User: What is the target, and where does the binder sit?

Advisor: It is a DUF1758 domain-containing protein from Trichonephila clavata, possibly just one domain. A nanobody is modelled against two helical stretches and their adjoining loops, where hydrophobic side chains lie among charged ones.

User: Here is the target: MNAVKQRRTAIRGAFTKSANNLEDLLSSELSDVKFDEIEVTLEQLSVKFKQLKECDDQVHDLLQQEKCSQDIYEKEYLSYEKYEDRFIALKTKVNRITKPLSNEDGSSKNTQFTESVPHLKLPEIELRKFDGNPKE
And the starting nanobody: QVQLVETGGGLVQPGGSLKLSCAASGSSFGSVRAGWYRQAPGKQRELVATMVFTRTLASEDSVKGRFTISRDNAKNTVYLQMNSLKPEDTAVYYCNALYLKNLDDDYWGQGTQVTVSS

Co-folded model of the target and the binder:
């Protein structure tokens, strides 16, 4: 229990630092250089969140083995949920920037990017799809 | 509050050119993402071209090589240069913008009519 919680505390610290950095980048002046940094920082945040989920799964398993009260179990789950909510909120903000609006009502048409037009090389935060099924 | 105003629409013959402008007021910063959409009668609104910062992010295949999105951040204005216009380009053209200070809401202009006809 204590070793898992110590590791979790360190990872929570690293997650919070990366999340604060991403929020600062999202508040700063526009540049293409800062946009690349935003994408990298979100990737780093995703790695930390995955590590947190692993730690919280172990804590929840140990709490079940110890037959702790329902209140303790729920408190631990709500604590994890705060980190998940923050991660989803930041990911959503980055996707708002990088993902152009498709057709509003789900109709679709293939739209092709061309190499003759400069565009952002996005990681797969949300795969860029003009072909989701957007109708143009 | 941000307002977007499109200008430059009108009637043009096939093969002609138009340049649309989208001037933004009510923000001291440029948009992080800007785009042009169009809606023909009886059809869904479709993406024409979009850019993030100074990079063109996407353009629709049927307008590739004919339409160019650009911006002038000093004038807080986004442009769509439309060349070699065809009757199928007839639509209402809307500009769209997203701002870092308000990532929850896109802003839309009221639209400008482009009609390509003999």
């Amino acid at each position: 229990m204590n070793a898992v919680k110590q590791r979790r505390t360190a990872i929570r610290g690293a997650f919070t630092k990366s999340a604060n950095n991403l929020e600062d980048l999202l508040s700063s002046e526009l540049s293409d250089v800062k946009f690349d940094e935003i994408e990298v920082t979100l990737e780093q945040l995703s790695v930390k969140f995955k590590q947190l989920k692993e730690c919280d799964d172990q804590v929840h398993d140990l709490l079940q083995q110890e037959k702790c009260s329902q209140d303790i179990y729920e408190k631990e789950y709500l604590s994890y949920e705060k980190y998940e909510d923050r991660f989803i909120a930041l990911k959503t903000k980055v996707n708002r920037i990088t993902k152009p609006l498709s057709n509003e009502d789900g109709s679709s048409k293939n739209t092709q990017f061309t190499e003759s037009v400069p565009h952002l090389k996005l990681p797969e935060i949300e795969l860029r799809k003009f072909d989701g099924n957007p109708k143009e | 509050q941000v307002q977007l105003v499109e200008t430059g629409g009108g009637l043009v013959q096939p093969g002609g050119s138009l340049k649309l402008s989208c001037a933004a007021s009510g923000s001291s910063f440029g948009s992080v993402r800007a785009g042009w959409y169009r809606q023909a009668p009886g059809k869904q609104r479709e993406l024409v071209a979009t850019m993030v910062f100074t990079r063109t992010l996407a353009s629709e295949d049927s307008v590739k090589g004919r339409f160019t999105i650009s911006r002038d951040n000093a004038k807080n204005t986004v442009y769509l240069q439309m060349n070699s216009l065809k009757p199928e380009d007839t639509a209402v053209y809307y500009c769209n913008a997203l701002y870092l200070k308000n990532l929850d809401d896109d802003y839309w202009g009221q639209g400008t009519q482009v009609t390509v006809s003999s």
How are designs judged?

Advisor: Every structure and binding verdict comes from computation, not measurement. Each design is compared with the template, the best so far. Numbering is sequential along each chain, not by an antibody scheme.

User: If V32S+L100M goes into the binder, is the complex more or less stable?

Advisor: About equally stable, by prediction, so the template stays. Binder V32 in CDR1 and L100 in CDR3 both touch target L30, and V32 also meets target I97. The variant cannot be placed reliably, leaving the tolerance unexplained.

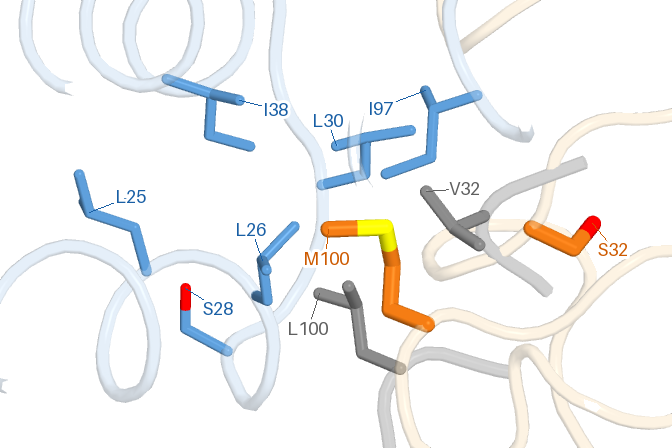
V32S+L100M near target L26, L30 and I97, with old side chains gray, new ones orange and target residues blue. Dashes in these pictures mark polar contacts in a single prediction; the discussion ignores those that don't recur across predictions.

User: Does R33F+S59G push affinity up or down?

Advisor: Down, as modelled. Binder R33 hydrogen-bonds to the backbone of target R96, despite their like charges, while binder S59 has no lasting contact. The new pose is uncertain, but phenylalanine's side chain cannot donate that bond, a plausible cost.

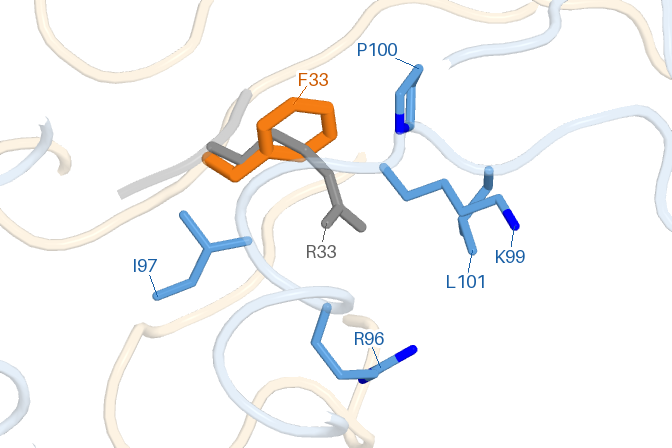
R33F overlaid on the template's pose, near target R96 and P100.

User: Evaluate V32Y+F53A: better binder, worse, or equivalent?

Advisor: A worse binder, by prediction. Binder F53 in CDR2 covers target L30, S31 and D32. Alanine may cover too little, or tyrosine may crowd the space by target L30 and I97; there is no dependable pose to decide.

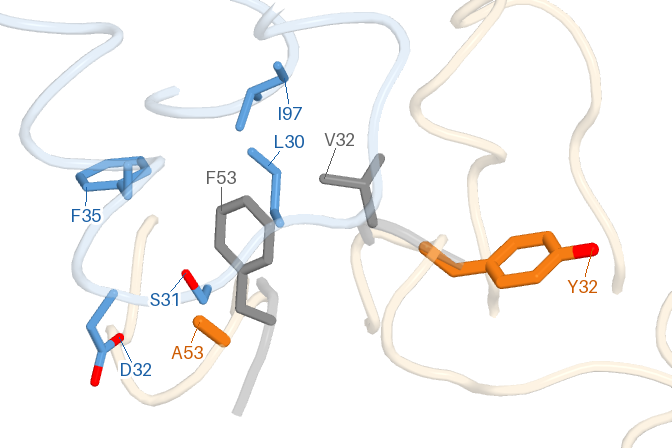
V32Y+F53A near target L30, S31, D32 and I97.

User: Is F53V+L98Y stronger or weaker than the template?

Advisor: Neither; predicted binding is equivalent, so it is not adopted. Valine keeps phenylalanine's partners, and tyrosine, like leucine, rests against target R96. The pose shifts: binder T54 gains a backbone hydrogen bond to target D32 while binder L103 loses one to target R96, perhaps an even trade.

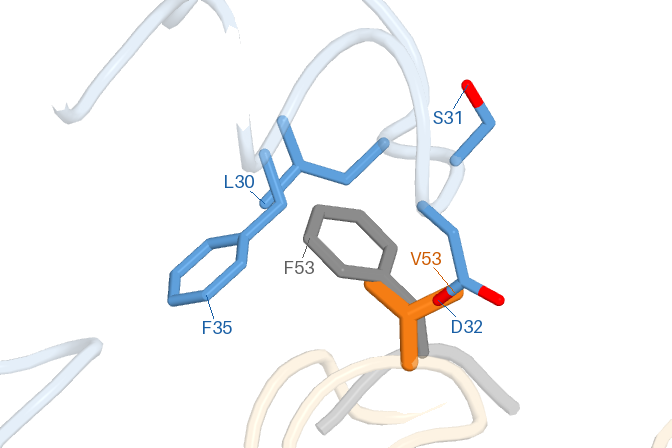
F53V beside target L30, S31, D32 and F35.

User: Claim: L98K+L100Q+D106Q beats the template. Agree or disagree?

Advisor: Disagree; it is expected to bind worse. Binder L98 lies against target R96, D106 forms a salt bridge with it, and binder L100 touches target L30. No clear pose emerges, but removing an acid and adding lysine beside an arginine is probably unfavorable.

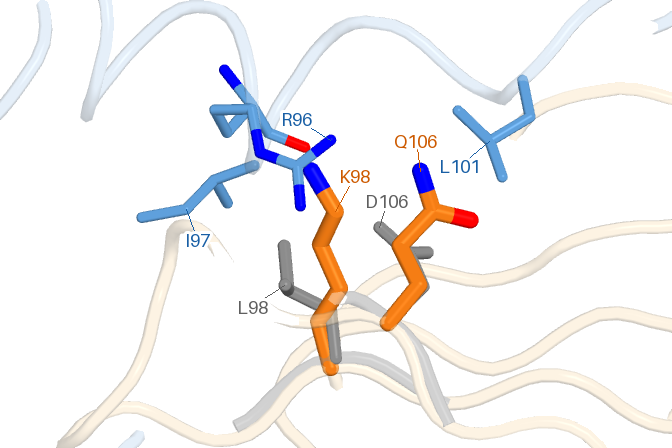
L98K+D106Q overlaid on the template's pose, near target R96, I97 and L101.

User: Would V52L+L103Y+D106T make the complex more or less stable?

Advisor: Less stable, in the model. Binder V52 and L103 both contact target I97, and L103 also reaches target K93. Larger replacements may fit poorly, and threonine cannot keep the salt bridge to target R96, though the variant's placement is unresolved.

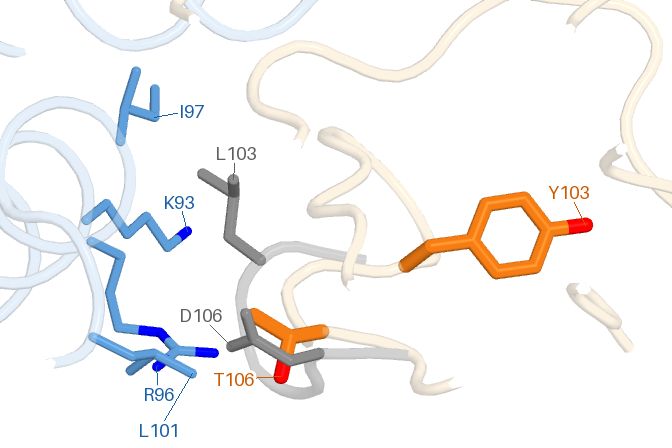
L103Y+D106T overlaid on the template's pose, near target K93, R96 and I97.

User: In your opinion, does D104A raise or lower affinity?

Advisor: Neither, it seems from the prediction, and the template stays. Binder D104 has a backbone hydrogen bond with target R96, which alanine only grazes in a shifted pose. This acid appears dispensable.

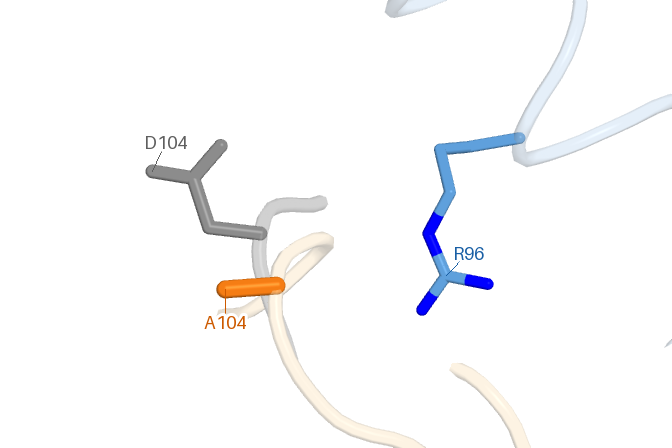
D104A beside target R96.

User: How do you rate A58Q+D104Y+D106Q: better, worse, or equivalent?

Advisor: Worse, as computed, with no trustworthy pose. Binder A58 has no regular partner, whereas D104 and D106 both engage target R96. Losing the D106 salt bridge is again a suspect, although the accompanying substitutions could also be responsible.

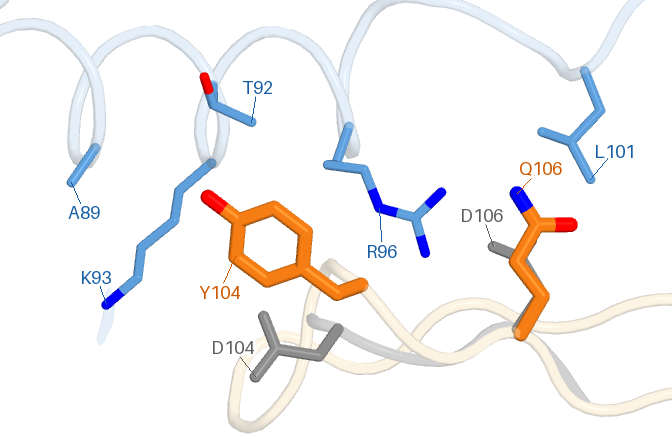
D104Y+D106Q overlaid on the template's pose, near target K93, R96 and L101.

User: Which describes F53V+T56V, a stronger binder or a weaker one?

Advisor: A stronger binder, by prediction, and it becomes the template. Binder V53 keeps target L30 and S31 but lets go of D32, and position 56 has no steady contact before or after. The pose shifts, bringing binder R55 against target F35. Since F53V with L98Y brings no gain, the accompanying substitution seems to matter.

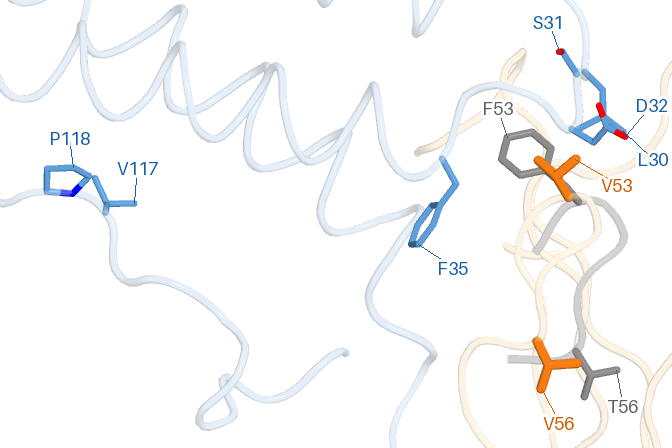
F53V+T56V with target L30, S31, D32 and F35.

User: Claim: D105R improves on this template. Do you agree?

Advisor: Agree, it is predicted to bind better and is carried forward. Either side chain at this CDR3 position only brushes target R96, so the contacts do not explain the gain.

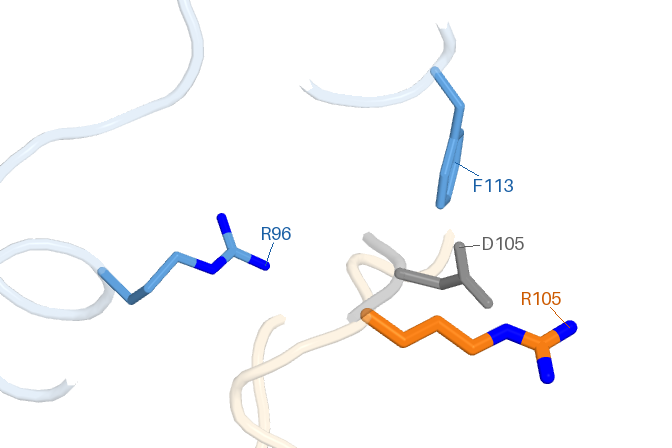
D105R with target R96 and F113.

User: With F29S+T54S added, is the complex more or less stable?

Advisor: More stable, as modelled, and both join the template. Binder T54 has by now no steady contact, whereas S54 hydrogen-bonds to target D32 through both backbone and side chain, which may explain the gain. Binder position 29 touches target E29 either way. The pose shifts, and binder L100 loses a contact with target L26.

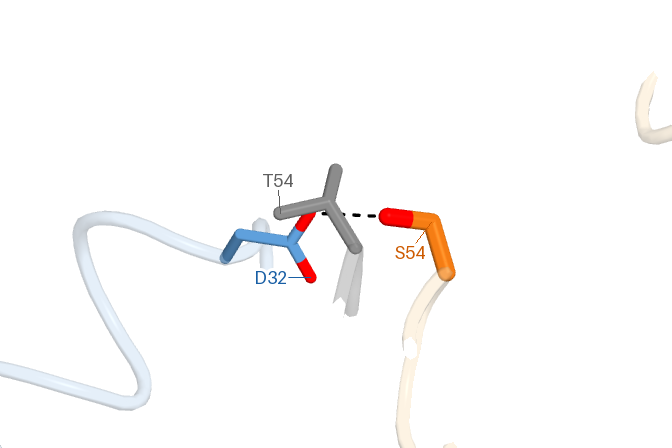
T54S beside target D32.

User: Which way does V32A+L57T+A58Y move affinity?

Advisor: Up, by prediction, so all three are kept. Binder A32 retains target I97 but releases L30, binder T57 gives up leucine's contacts with target T98 and P100, and position 58 remains unengaged. Binder L100 regains target L26, and binder R33 bonds to the backbone of target I97 instead of K99. These adjustments may outweigh the lost packing, but no single substitution can be credited.

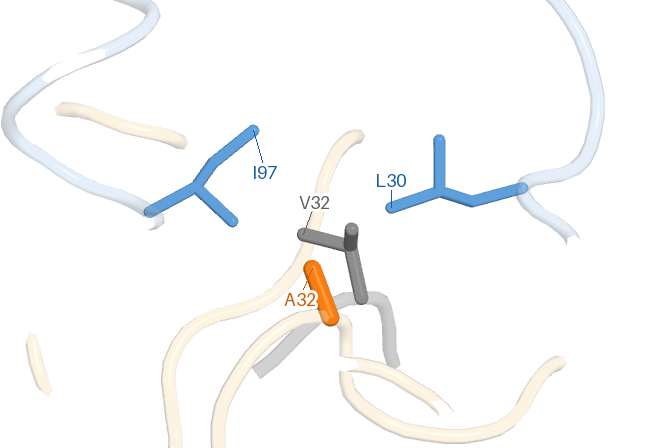
V32A beside target L30 and I97.

User: Evaluate V52P+R55F+L98F: better, worse, or equivalent?

Advisor: Far worse, as computed. Binder V52 nestles against target F35 and I97, binder R55 forms salt bridges with target D32 and D36, and binder L98 meets target R96 and I97. The new pose is doubtful, but phenylalanine cannot pair with those acids, and proline may distort CDR2.

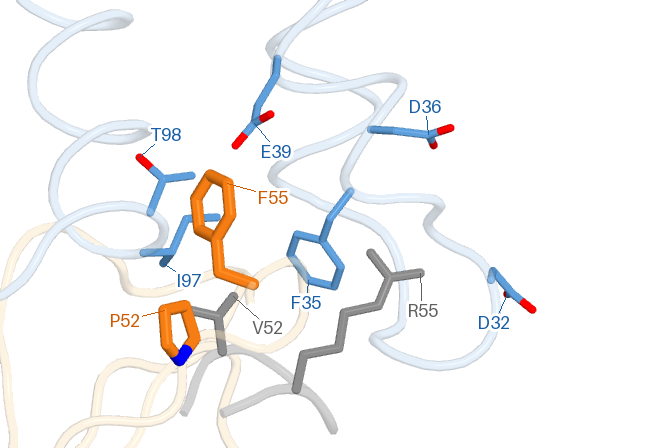
V52P+R55F near target D32, F35, D36 and I97.

User: Is V53P+R105H a stronger binder than the template, or a weaker one?

Advisor: A much weaker one, in the model. Binder P53 keeps target L30 but trades S31 and D32 for F35, while binder H105, like arginine, hardly reaches target R96. Binder S54 loses its hydrogen bonds to target D32, and binder R55 stops packing there, though it gains a salt bridge to target E39. Proline may bend the loop away from that aspartate.

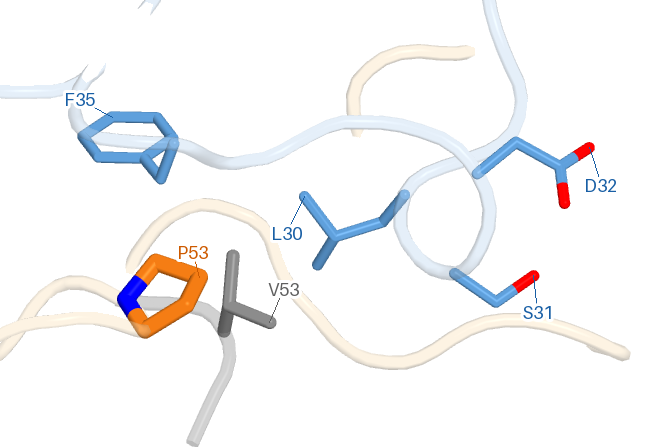
V53P beside target L30, S31, D32 and F35.

User: Claim: L98P binds better than the template. Agree or disagree?

Advisor: Disagree; it is predicted to bind far worse. Binder L98 lies against target R96 and I97. No reliable pose shows the change, but proline has less reach and lacks a backbone NH, so it may disrupt the base of CDR3. That fits tyrosine being tolerated here alongside F53V.

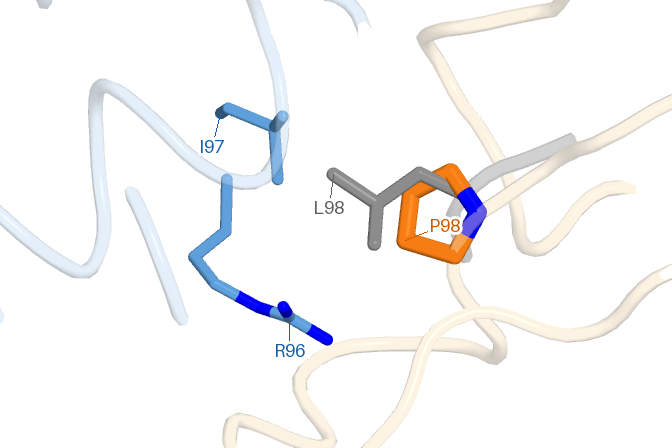
L98P beside target R96 and I97.

User: Which design is best overall?

Advisor: The one carrying F29S+V32A+F53V+T54S+T56V+L57T+A58Y+D105R, predicted to bind far better than the start, with a confidently modelled interface.

Its sequence is: QVQLVETGGGLVQPGGSLKLSCAASGSSSGSARAGWYRQAPGKQRELVATMVVSRVTYSEDSVKGRFTISRDNAKNTVYLQMNSLKPEDTAVYYCNALYLKNLDRDYWGQGTQVTVSS

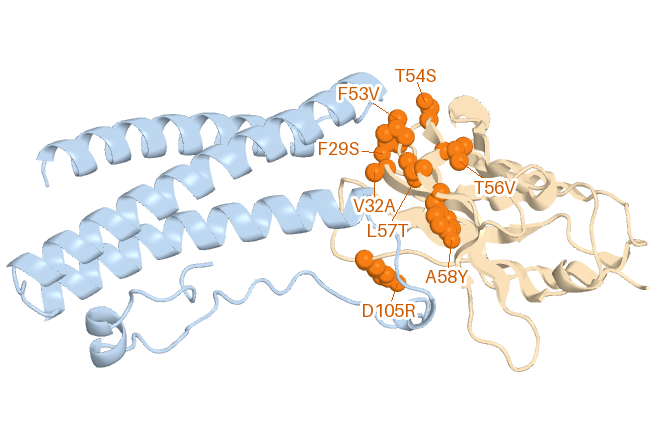
The final complex, with the target pale blue, the binder pale orange and side chains that differ from the start as orange spheres.

User: What does this target want from a binder?

Advisor: The predictions favor compact hydrophobic side chains at binder positions 32, 52 and 53, against target L30, F35 and I97. Beside them, the binder's small hydroxyl-bearing S54 engages target D32, and its positive R55 pairs with target D32 and D36.

In CDR3, they favor keeping leucines 98 and 103 against target I97, and an acid at 106 facing target R96. Binder R33 and Y37 hydrogen-bond to the target's backbone, while framework L47 and W108 cover target P100 and L101. Arginine is preferred over aspartate at binder 105, for unclear reasons.

They disfavor proline at binder 52, 53 or 98, and replacing the charged binder residues R33, R55 or D106. Of those warnings, only L98P rests on an isolated substitution.